Nanobody against a DUF4377 domain-containing protein from Bacteroidota: which substitutions help

Target, DUF4377 domain-containing protein (possibly one domain of it): MKNLIYIPIILLIIFACEKESTIVKVQYKVRKAYSETEITYRDVEKNLKTEMVDFQSGEDVWQYSFEGEKGDIVYISTRYVDSTSSVKVQVLLDGKIYKEGSSNNEPGIYVTISGTIPY

Starting nanobody (VHH): QVQLVESGGGLVQAGGSLRLSCAASGFTSDKLVMRWYRQAPGKEREWVAAIRTANGSTYYADSVKGRFTISRDNAKNTVYLQMNSLKPEDTAVYYCNVVDEDDPDDDEQYWGQGTQVTVSA

Predicted starting complex, target first:
């Protein structure tokens, strides 16, 4: 409950500051893809969403960014079937690589990154 | 020192053909993605075609499929763009672009200076 006095402002400010101090910018990136690629990820509302993305040049980057909190789960998983394609998946926290994975040009596998945003 | 030199541009009538070349030197990797882009006056640069040197796979923008062919000479690290059935809307400066397929950041891209292709009606 809000409660203290510092409260007038401090309660509101403390609540906001505490929330801000636990906030982490999360970025999912999918790149180096040359064909239709299935991307399943945990969104800001903590739901799993699946998108089919039609990559062509290998230069295109799909990304999804949101503000998460320390202790939250991050999840992204990709799959493509075209044997001429590839995929590289990255999760960044506050602009720094948290985890990454690659298909190593193997079609049909899931390249999955999951984890908990560290404290 | 990395160098990319395009050549083969010029003036051609609609329905004609041109072959562009991009000579690449100074790369230490043999796993490259070699690409062609083009930029028409007043428009954004757009991707045209790509080839992966590791497996020879080729990729094309829809606007050029069936008309353009990307290929390479493995011995010379030279990529070609054979452009057939040219249309006035293919008029642009064509750029060669190269990245290392294994570069984890994909931040280092190399660009040529471009070669002009002009297709007259």
């Amino acid at each position: 409950m809000k409660n203290l006095i510092y409260i007038p402002i401090i309660l509101l400010i403390i609540f906001a500051c505490e929330k801000e101090s636990t906030i982490v910018k999360v970025q999912y990136k999918v790149r180096k893809a040359y064909s239709e690629t299935e991307i399943t990820y945990r969104d800001v509302e903590k739901n799993l969403k699946t998108e089919m993305v039609d990559f062509q040049s290998g230069e295109d980057v799909w990304q999804y960014s949101f503000e998460g909190e320390k202790g939250d789960i991050v999840y992204i998983s990709t799959r493509y079937v075209d044997s001429t394609s590839s995929v590289k998946v990255q999760v960044l926290l506050d602009g720094k690589i948290y985890k990454e994975g690659s298909s190593n040009n193997e079609p049909g596998i899931y390249v999955t990154i999951s984890g908990t945003i560290p404290y | 020192q990395v160098q990319l030199v395009e050549s083969g541009g010029g003036l051609v009538q609609a329905g004609g053909s041109l072959r562009l070349s991009c000579a690449a030197s100074g790369f230490t990797s043999d796993k490259l993605v070699m690409r062609w882009y083009r930029q028409a006056p007043g428009k954004e640069r757009e991707w045209v075609a790509a080839i992966r040197t590791a497996n020879g796979s080729t990729y094309y923008a829809d606007s050029v499929k069936g008309r353009f062919t990307i290929s390479r000479d493995n011995a010379k690290n030279t990529v070609y763009l054979q452009m057939n059935s040219l249309k006035p809307e293919d008029t642009a400066v064509y750029y060669c672009n190269v990245v290392d397929e294994d570069d984890p950041d994909d931040d280092e891209q190399y660009w040529g200076q471009g070669t002009q292709v002009t297709v007259s009606a």

Everything below, structures and outcomes alike, was computed by a model; none of it has been tested at the bench. Residues are numbered sequentially along each chain as shown, not by an antibody scheme.

The site discussed here lies on target strands and the loops beside them. It is polar and mixed in charge: Arg31, Lys32 and Lys88 are basic, Glu59 and Glu100 are acidic, and Tyr34 offers an aromatic ring among Thr84, Ser85, Ser86, Asn104 and Asn105. The nanobody has three binding loops, CDR1, CDR2 and CDR3, the third rich in acidic residues. The model could not place the starting design with confidence, so its contacts are unknown. Each mutant below is compared with the parent, the best design up to that point.

The first mutant carried Arg35→Lys + Ala50→Val + Tyr59→Glu, with position 35 in CDR1 and the others in CDR2. What the old residues touched could not be said. The combination was predicted to destabilize the complex, and the parent was kept. The mutant could not be placed reliably either, so the contacts do not explain the result.

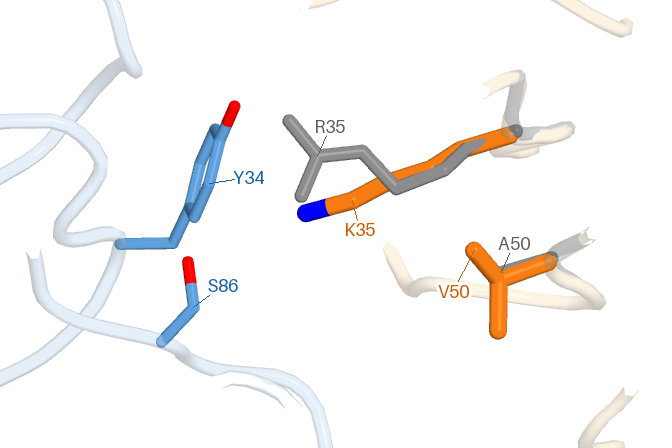
Arg35→Lys and Ala50→Val near the target's Tyr34 and Ser86, with the old binder laid onto the new pose; old side chains are gray, new ones orange and target residues blue. Dashes in these pictures mark polar contacts in a single prediction; the text counts only contacts that most of the models share.

Next came Ser57→Gly in CDR2 + Pro104→Gln in CDR3, again with no dependable contacts for the old residues. This mutant was predicted to stabilize the complex, and both substitutions passed into the new parent. Gly57 now lay lightly against the target's Thr84, while Gln104 sat near Arg31, Lys32, Lys88 and Glu100. A polar amide probably suits those charged neighbors better than proline does, but the pair was not separated here.

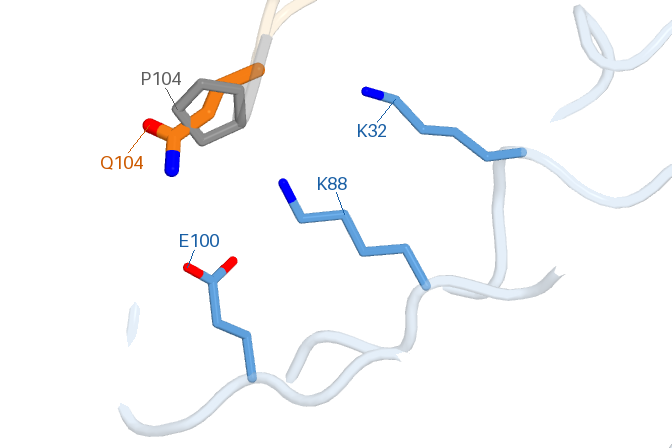
Pro104→Gln near the target's Lys32, Lys88 and Glu100.

Asn55→Lys + Tyr59→Gly changed two CDR2 residues. In the parent, the Asn55 side chain hydrogen-bonded to the backbone of the target's Thr84; Tyr59 did the same and also packed against Tyr34 and Thr84. The double mutant was predicted to strongly destabilize the complex, so neither change was kept. No reliable contacts remained at either position. Glycine has no side chain to replace the tyrosine ring, which may account for much of the loss, although Lys55 could have contributed.

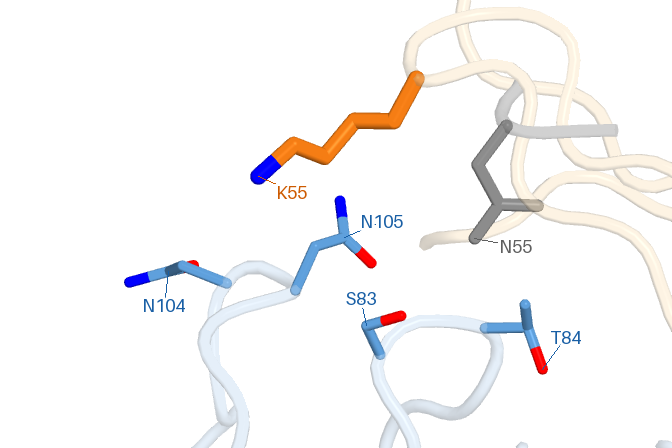
Asn55→Lys near the target's Ser83, Thr84, Asn104 and Asn105.

Arg52→Ser + Asn55→Asp also fell in CDR2. Arg52 packed against the target's Tyr34 and hydrogen-bonded to the Thr84 backbone and to Asn105; Asn55 held the Thr84 backbone as before. Here too the complex was predicted to be strongly destabilized, and the parent stood. The mutant's contacts could not be assigned. Serine is much shorter than arginine and uncharged, so it probably could not replace those contacts, but the effect of Asp55 cannot be separated out.

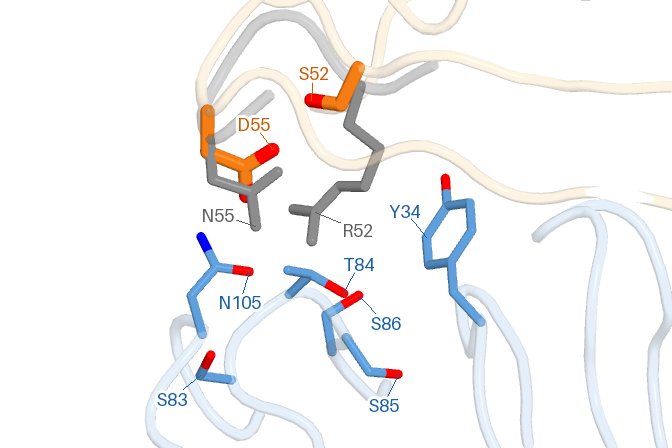
Arg52→Ser and Asn55→Asp near the target's Tyr34, Thr84, Asn105 and Ser83 to Ser86, with the mutant laid onto the earlier pose.

Glu108→Gln was a single substitution near the end of CDR3, at a residue with no lasting contact with the target. It was predicted to stabilize the complex and became part of the parent. Gln108 made no steady contact either. The gains lay elsewhere: Arg52 hydrogen-bonded to the Ser85 backbone, and the binder's Asp106 packed against Lys32 and formed a salt bridge with Lys88. Removing one negative charge from a crowded acidic loop may have eased repulsion within it, but the contacts do not show this directly.

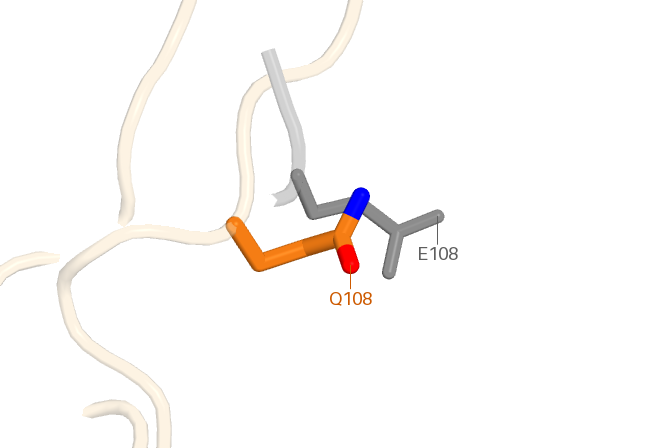
Glu108→Gln, with no target residue close enough to be drawn.

Asp102→Glu + Asp106→Leu altered two more CDR3 residues. Asp102 had no steady contact with the target. Asp106 formed salt bridges with the target's Arg31 and Lys88, packed against Lys32 and hydrogen-bonded to it through its own backbone. The pair was predicted to strongly destabilize the complex and was dropped. Leu106 still packed against Arg31 and Lys32, Glu102 remained without steady contact, and Arg52 lost its bond to the Ser85 backbone. An uncharged leucine cannot form salt bridges with basic residues, a likely cause of the loss, though the change at 102 came with it.

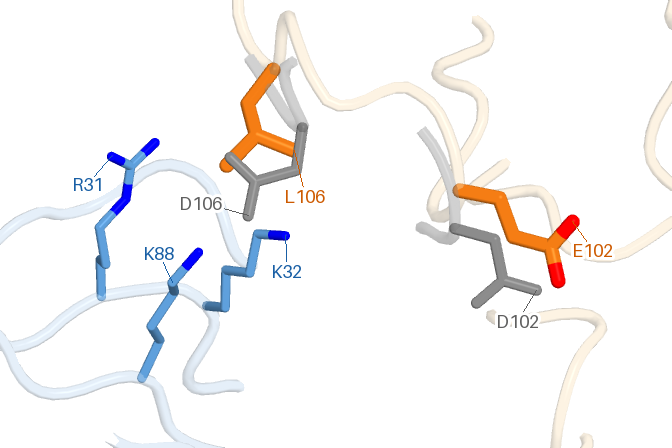
Asp106→Leu and Asp102→Glu near the target's Arg31, Lys32 and Lys88.

The following mutant combined Glu101→Asp + Asp103→Met + Asp107→Asn, all in CDR3. Glu101 lightly met the target's Tyr34, Asp103 had no steady contact, and Asp107 formed a salt bridge with Arg31. Together they were predicted to stabilize the complex, and all three entered the parent. Met103 packed against Lys32, Ser86, Ser102 and Asn104, and its backbone hydrogen-bonded to Lys88. Asp101 kept the light contact with Tyr34, while Asn107 gave up the salt bridge for a slight touch on Lys32. Around them, Arg52 exchanged its bonds to the Ser85 backbone and Asn105 for one to Asn104, the backbones of Tyr60 and Asp102 gained bonds to Gln56 and Lys32, and Asp106 no longer packed against Lys32. Methionine's long, flexible side chain may cover this surface better than aspartate, but the three changes were not tested apart.

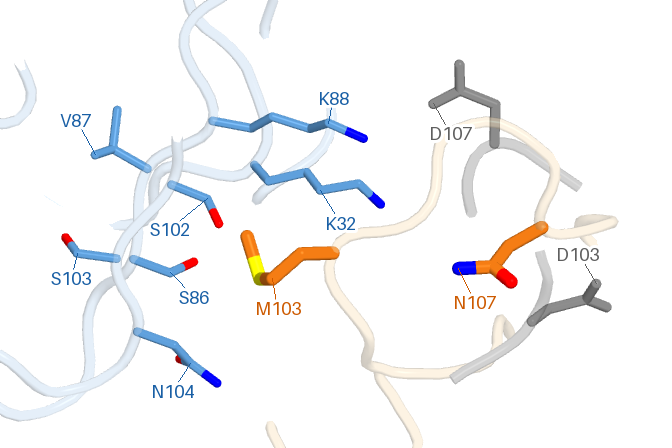
Asp103→Met and Asp107→Asn near the target's Lys32, Ser86, Val87, Lys88, Ser102, Ser103 and Asn104, with the old binder laid onto the new pose.

Arg35→Leu tested one CDR1 residue by itself. The Arg35 side chain hydrogen-bonded to the backbone of the target's Ser57 and packed against Glu59. The substitution was predicted to strongly destabilize the complex, and arginine was retained. Leu35 could not be placed with confidence. Leucine has neither a positive charge to suit Glu59 nor any group to hydrogen-bond, which fits the loss.

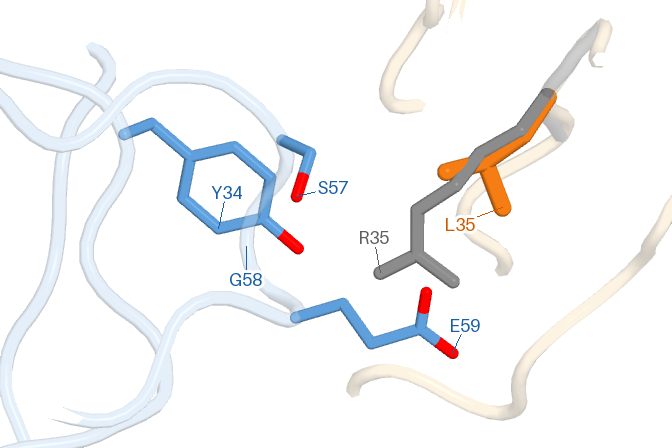
Arg35→Leu near the target's Tyr34, Ser57, Gly58 and Glu59, with the mutant laid onto the earlier pose.

Asp102→Asn was another single change, in CDR3, where Asp102 hydrogen-bonded to the target's Lys32 through its backbone. It was predicted to leave the complex about as stable as before, and the parent kept its aspartate. Asn102 made the same backbone bond. Since the side chain takes no part in that bond, its charge probably matters little here.

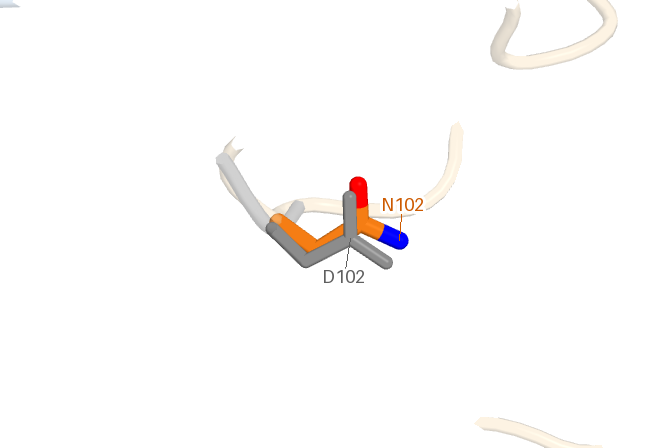
Asp102→Asn, with no target residue close enough to be drawn.

Arg35→Gly + Arg52→Met + Met103→Glu changed all three loops at once. Arg35 held the Ser57 backbone and packed against Glu59; Arg52 packed against Tyr34 and bonded to the Thr84 backbone and Asn104; Met103 covered Lys32, Ser86, Ser102 and Asn104 and bonded to Lys88 through its backbone. The mutant was predicted to strongly destabilize the complex and was set aside. The nanobody was modelled in a different position, with Met52 against the target's Arg42, Leu48, Ile73 and Tyr75, Glu103 just reaching Lys99, and Gly35 without steady contact. Losing both arginines likely weakened the hold on the original site, but no single change can be blamed.

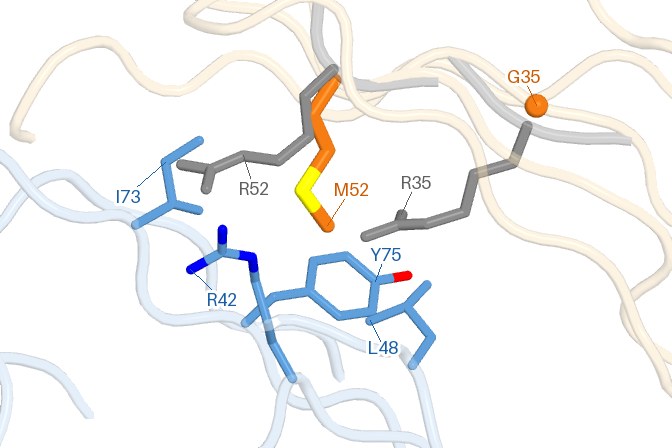
Arg52→Met and Arg35→Gly near the target's Arg42, Leu48, Ile73 and Tyr75, with the old binder laid onto the new pose.

Gly57→Ser restored the starting residue in CDR2, where Gly57 only grazed the target's Thr84. This lone substitution was predicted to strongly destabilize the complex, so glycine stayed. Ser57 packed against Thr84 more fully, yet Asn55 lost both its hydrogen bond to the Thr84 backbone and its packing there, and Tyr60 lost its backbone bond to Gln56. Even a small side chain may be too bulky at this spot, displacing its neighbors.

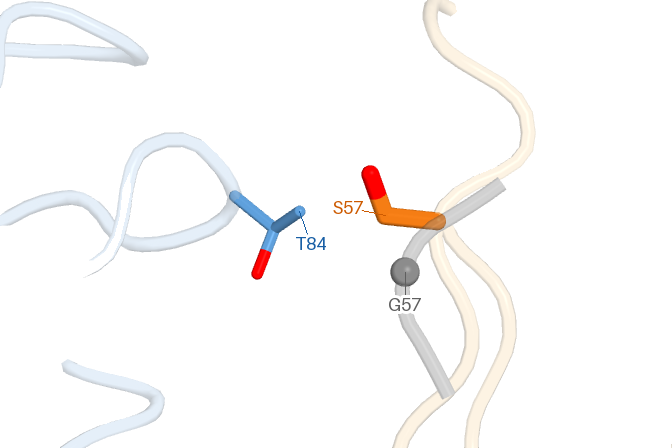
Gly57→Ser near the target's Thr84.

Val33→Ile + Met103→Ala paired CDR1 with CDR3. Val33 packed against the target's Tyr34, and Met103 covered Lys32, Ser86, Ser102 and Asn104, with its backbone bonded to Lys88. The pair was predicted to strongly destabilize the complex, and the parent was unchanged. Neither new residue had contacts that could be trusted. Alanine is probably too small to fill methionine's place, though the larger Ile33 may also have done harm.

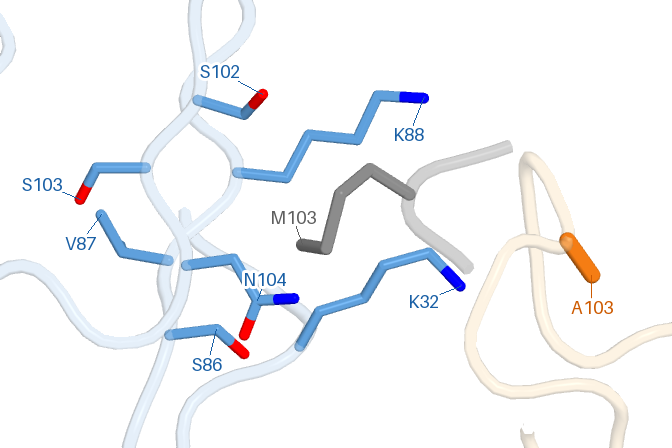
Met103→Ala near the target's Lys32, Ser86, Val87, Lys88, Ser102, Ser103 and Asn104, with the mutant laid onto the earlier pose.

Arg52→Met, seen earlier in a triple mutant, was then made alone. Arg52 packed against the target's Tyr34 and hydrogen-bonded to the Thr84 backbone and Asn104. On its own, the substitution was again predicted to strongly destabilize the complex, and arginine remained. The contacts of Met52 could not be determined. Methionine is long but nonpolar, so it cannot replace arginine's hydrogen bonds, the likeliest reason for the loss.

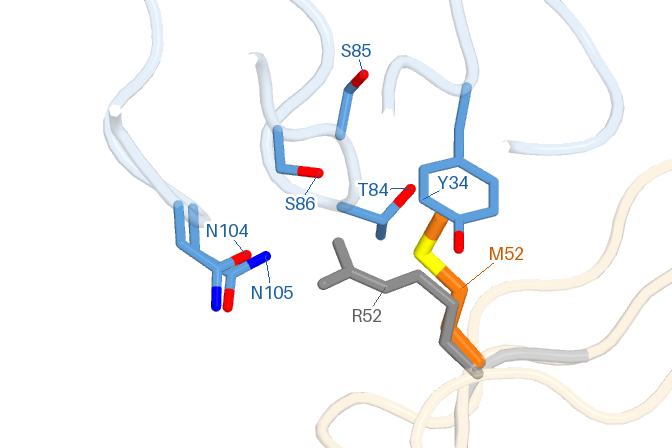
Arg52→Met near the target's Tyr34, Thr84, Ser85, Ser86, Asn104 and Asn105, with the mutant laid onto the earlier pose.

Asn55→Tyr returned to CDR2, where Asn55 bonded to the backbone of the target's Thr84 and packed against that residue. The predicted stability was essentially unchanged, and the parent kept asparagine. Tyr55 hydrogen-bonded to Asn104 and packed against Asn104 and Asn105 instead. New contacts from the larger aromatic side chain probably offset those lost at Thr84.

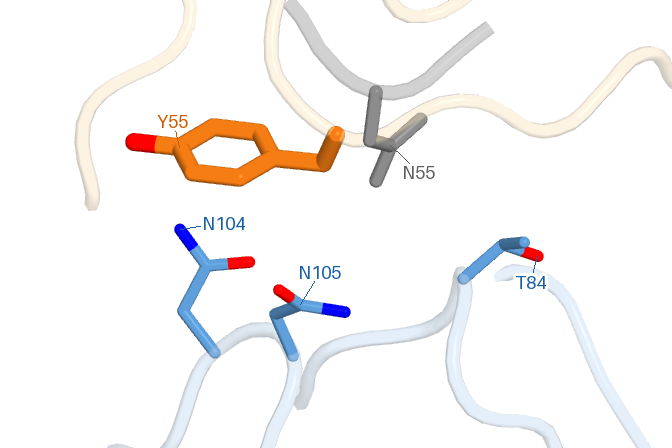
Asn55→Tyr near the target's Thr84, Asn104 and Asn105.

Val33→Tyr + Asp101→Tyr + Gln109→Asn touched CDR1 and both ends of CDR3. Val33 packed against the target's Tyr34, Asp101 met the same ring lightly, and Gln109 hydrogen-bonded to Glu59. The combination was predicted to strongly destabilize the complex, and none of it was adopted. The new residues could not be placed reliably. Two bulky tyrosines may have crowded the area around Tyr34, but the shorter Asn109 could also have mattered.

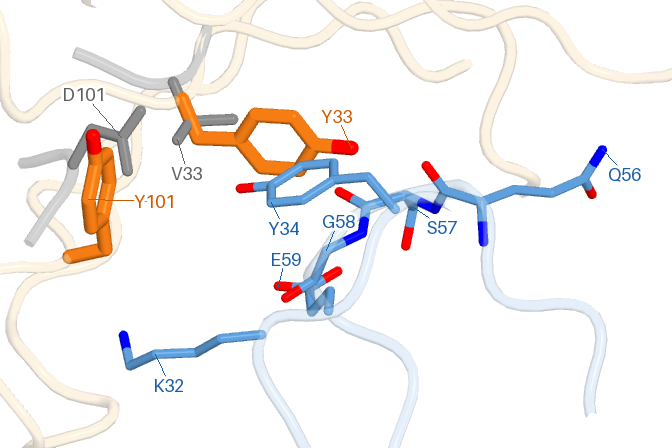
Val33→Tyr and Asp101→Tyr near the target's Lys32, Tyr34, Gln56, Ser57, Gly58 and Glu59, with the mutant laid onto the earlier pose.

Arg52→Asn + Tyr59→Trp + Met103→Tyr altered CDR2 and CDR3. Arg52 and Met103 had the contacts already described, while Tyr59 packed against the target's Tyr34 and hydrogen-bonded to Thr84, both side chain and backbone. This mutant, too, was predicted to strongly destabilize the complex, leaving the parent in place. None of the new contacts could be assigned. Asparagine is shorter than arginine and lacks its charge, which may be reason enough, but the two aromatic substitutions cannot be cleared.

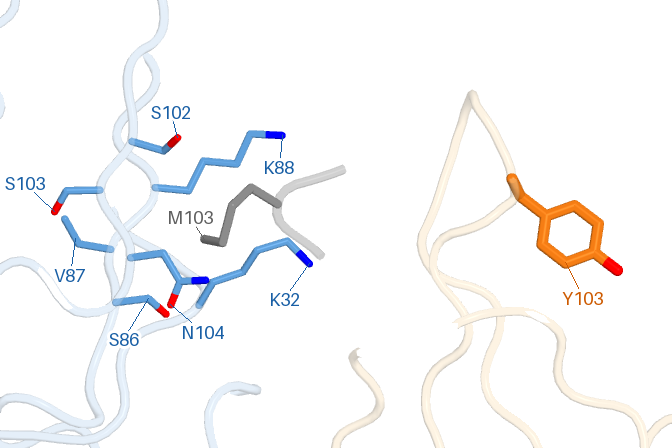
Met103→Tyr near the target's Lys32, Ser86, Val87, Lys88, Ser102, Ser103 and Asn104, with the mutant laid onto the earlier pose.

The best design overall was therefore the parent carrying Ser57→Gly, Glu101→Asp, Asp103→Met, Pro104→Gln, Asp107→Asn and Glu108→Gln. It was predicted to be far more stable in complex than the starting design, and its interface was modelled with confidence.

Best design: QVQLVESGGGLVQAGGSLRLSCAASGFTSDKLVMRWYRQAPGKEREWVAAIRTANGGTYYADSVKGRFTISRDNAKNTVYLQMNSLKPEDTAVYYCNVVDDDMQDDNQQYWGQGTQVTVSA

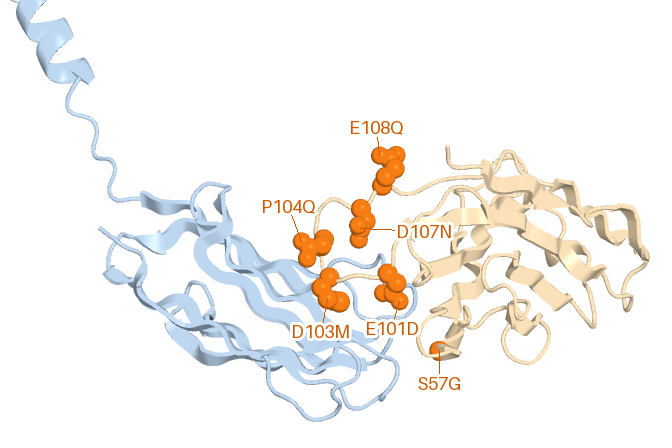
The whole final complex, with the target pale blue, the binder pale orange and the side chains that differ from the start shown as orange spheres.

What the predictions favor is a polar, well-anchored interface. Arginine is the clearest need at positions 35 and 52, where single substitutions to leucine and methionine were each strongly unfavorable: Arg35 serves the target's Ser57 and Glu59, and Arg52 serves Tyr34, Thr84 and Asn104. Position 57 favors glycine, and even serine should be avoided. Tyr59 appears valuable for its ring and hydrogen bonds at Tyr34 and Thr84; glutamate, glycine and tryptophan all appeared in losing combinations, though never alone. Position 55 is more forgiving, accepting asparagine or tyrosine about equally, while lysine and aspartate remain doubtful.

In CDR3, Met103 seems to suit the surface formed by Lys32, Ser86, Ser102 and Asn104. Glutamate, alanine and tyrosine there all came in losing combinations, so the preference is likely but not isolated. Acidic residues are useful where they meet Arg31 and Lys88, as Asp105 does in the final model, although it also sits near the like-charged Glu100. More acid is not always better: Gln108 was favored over glutamate, and Asp102 could become asparagine at no predicted cost. Gln104 arrived together with Gly57, so its own share is unknown. Val33 beside Tyr34 and Gln109 beside Glu59 are best left alone until their substitutions have been tested singly.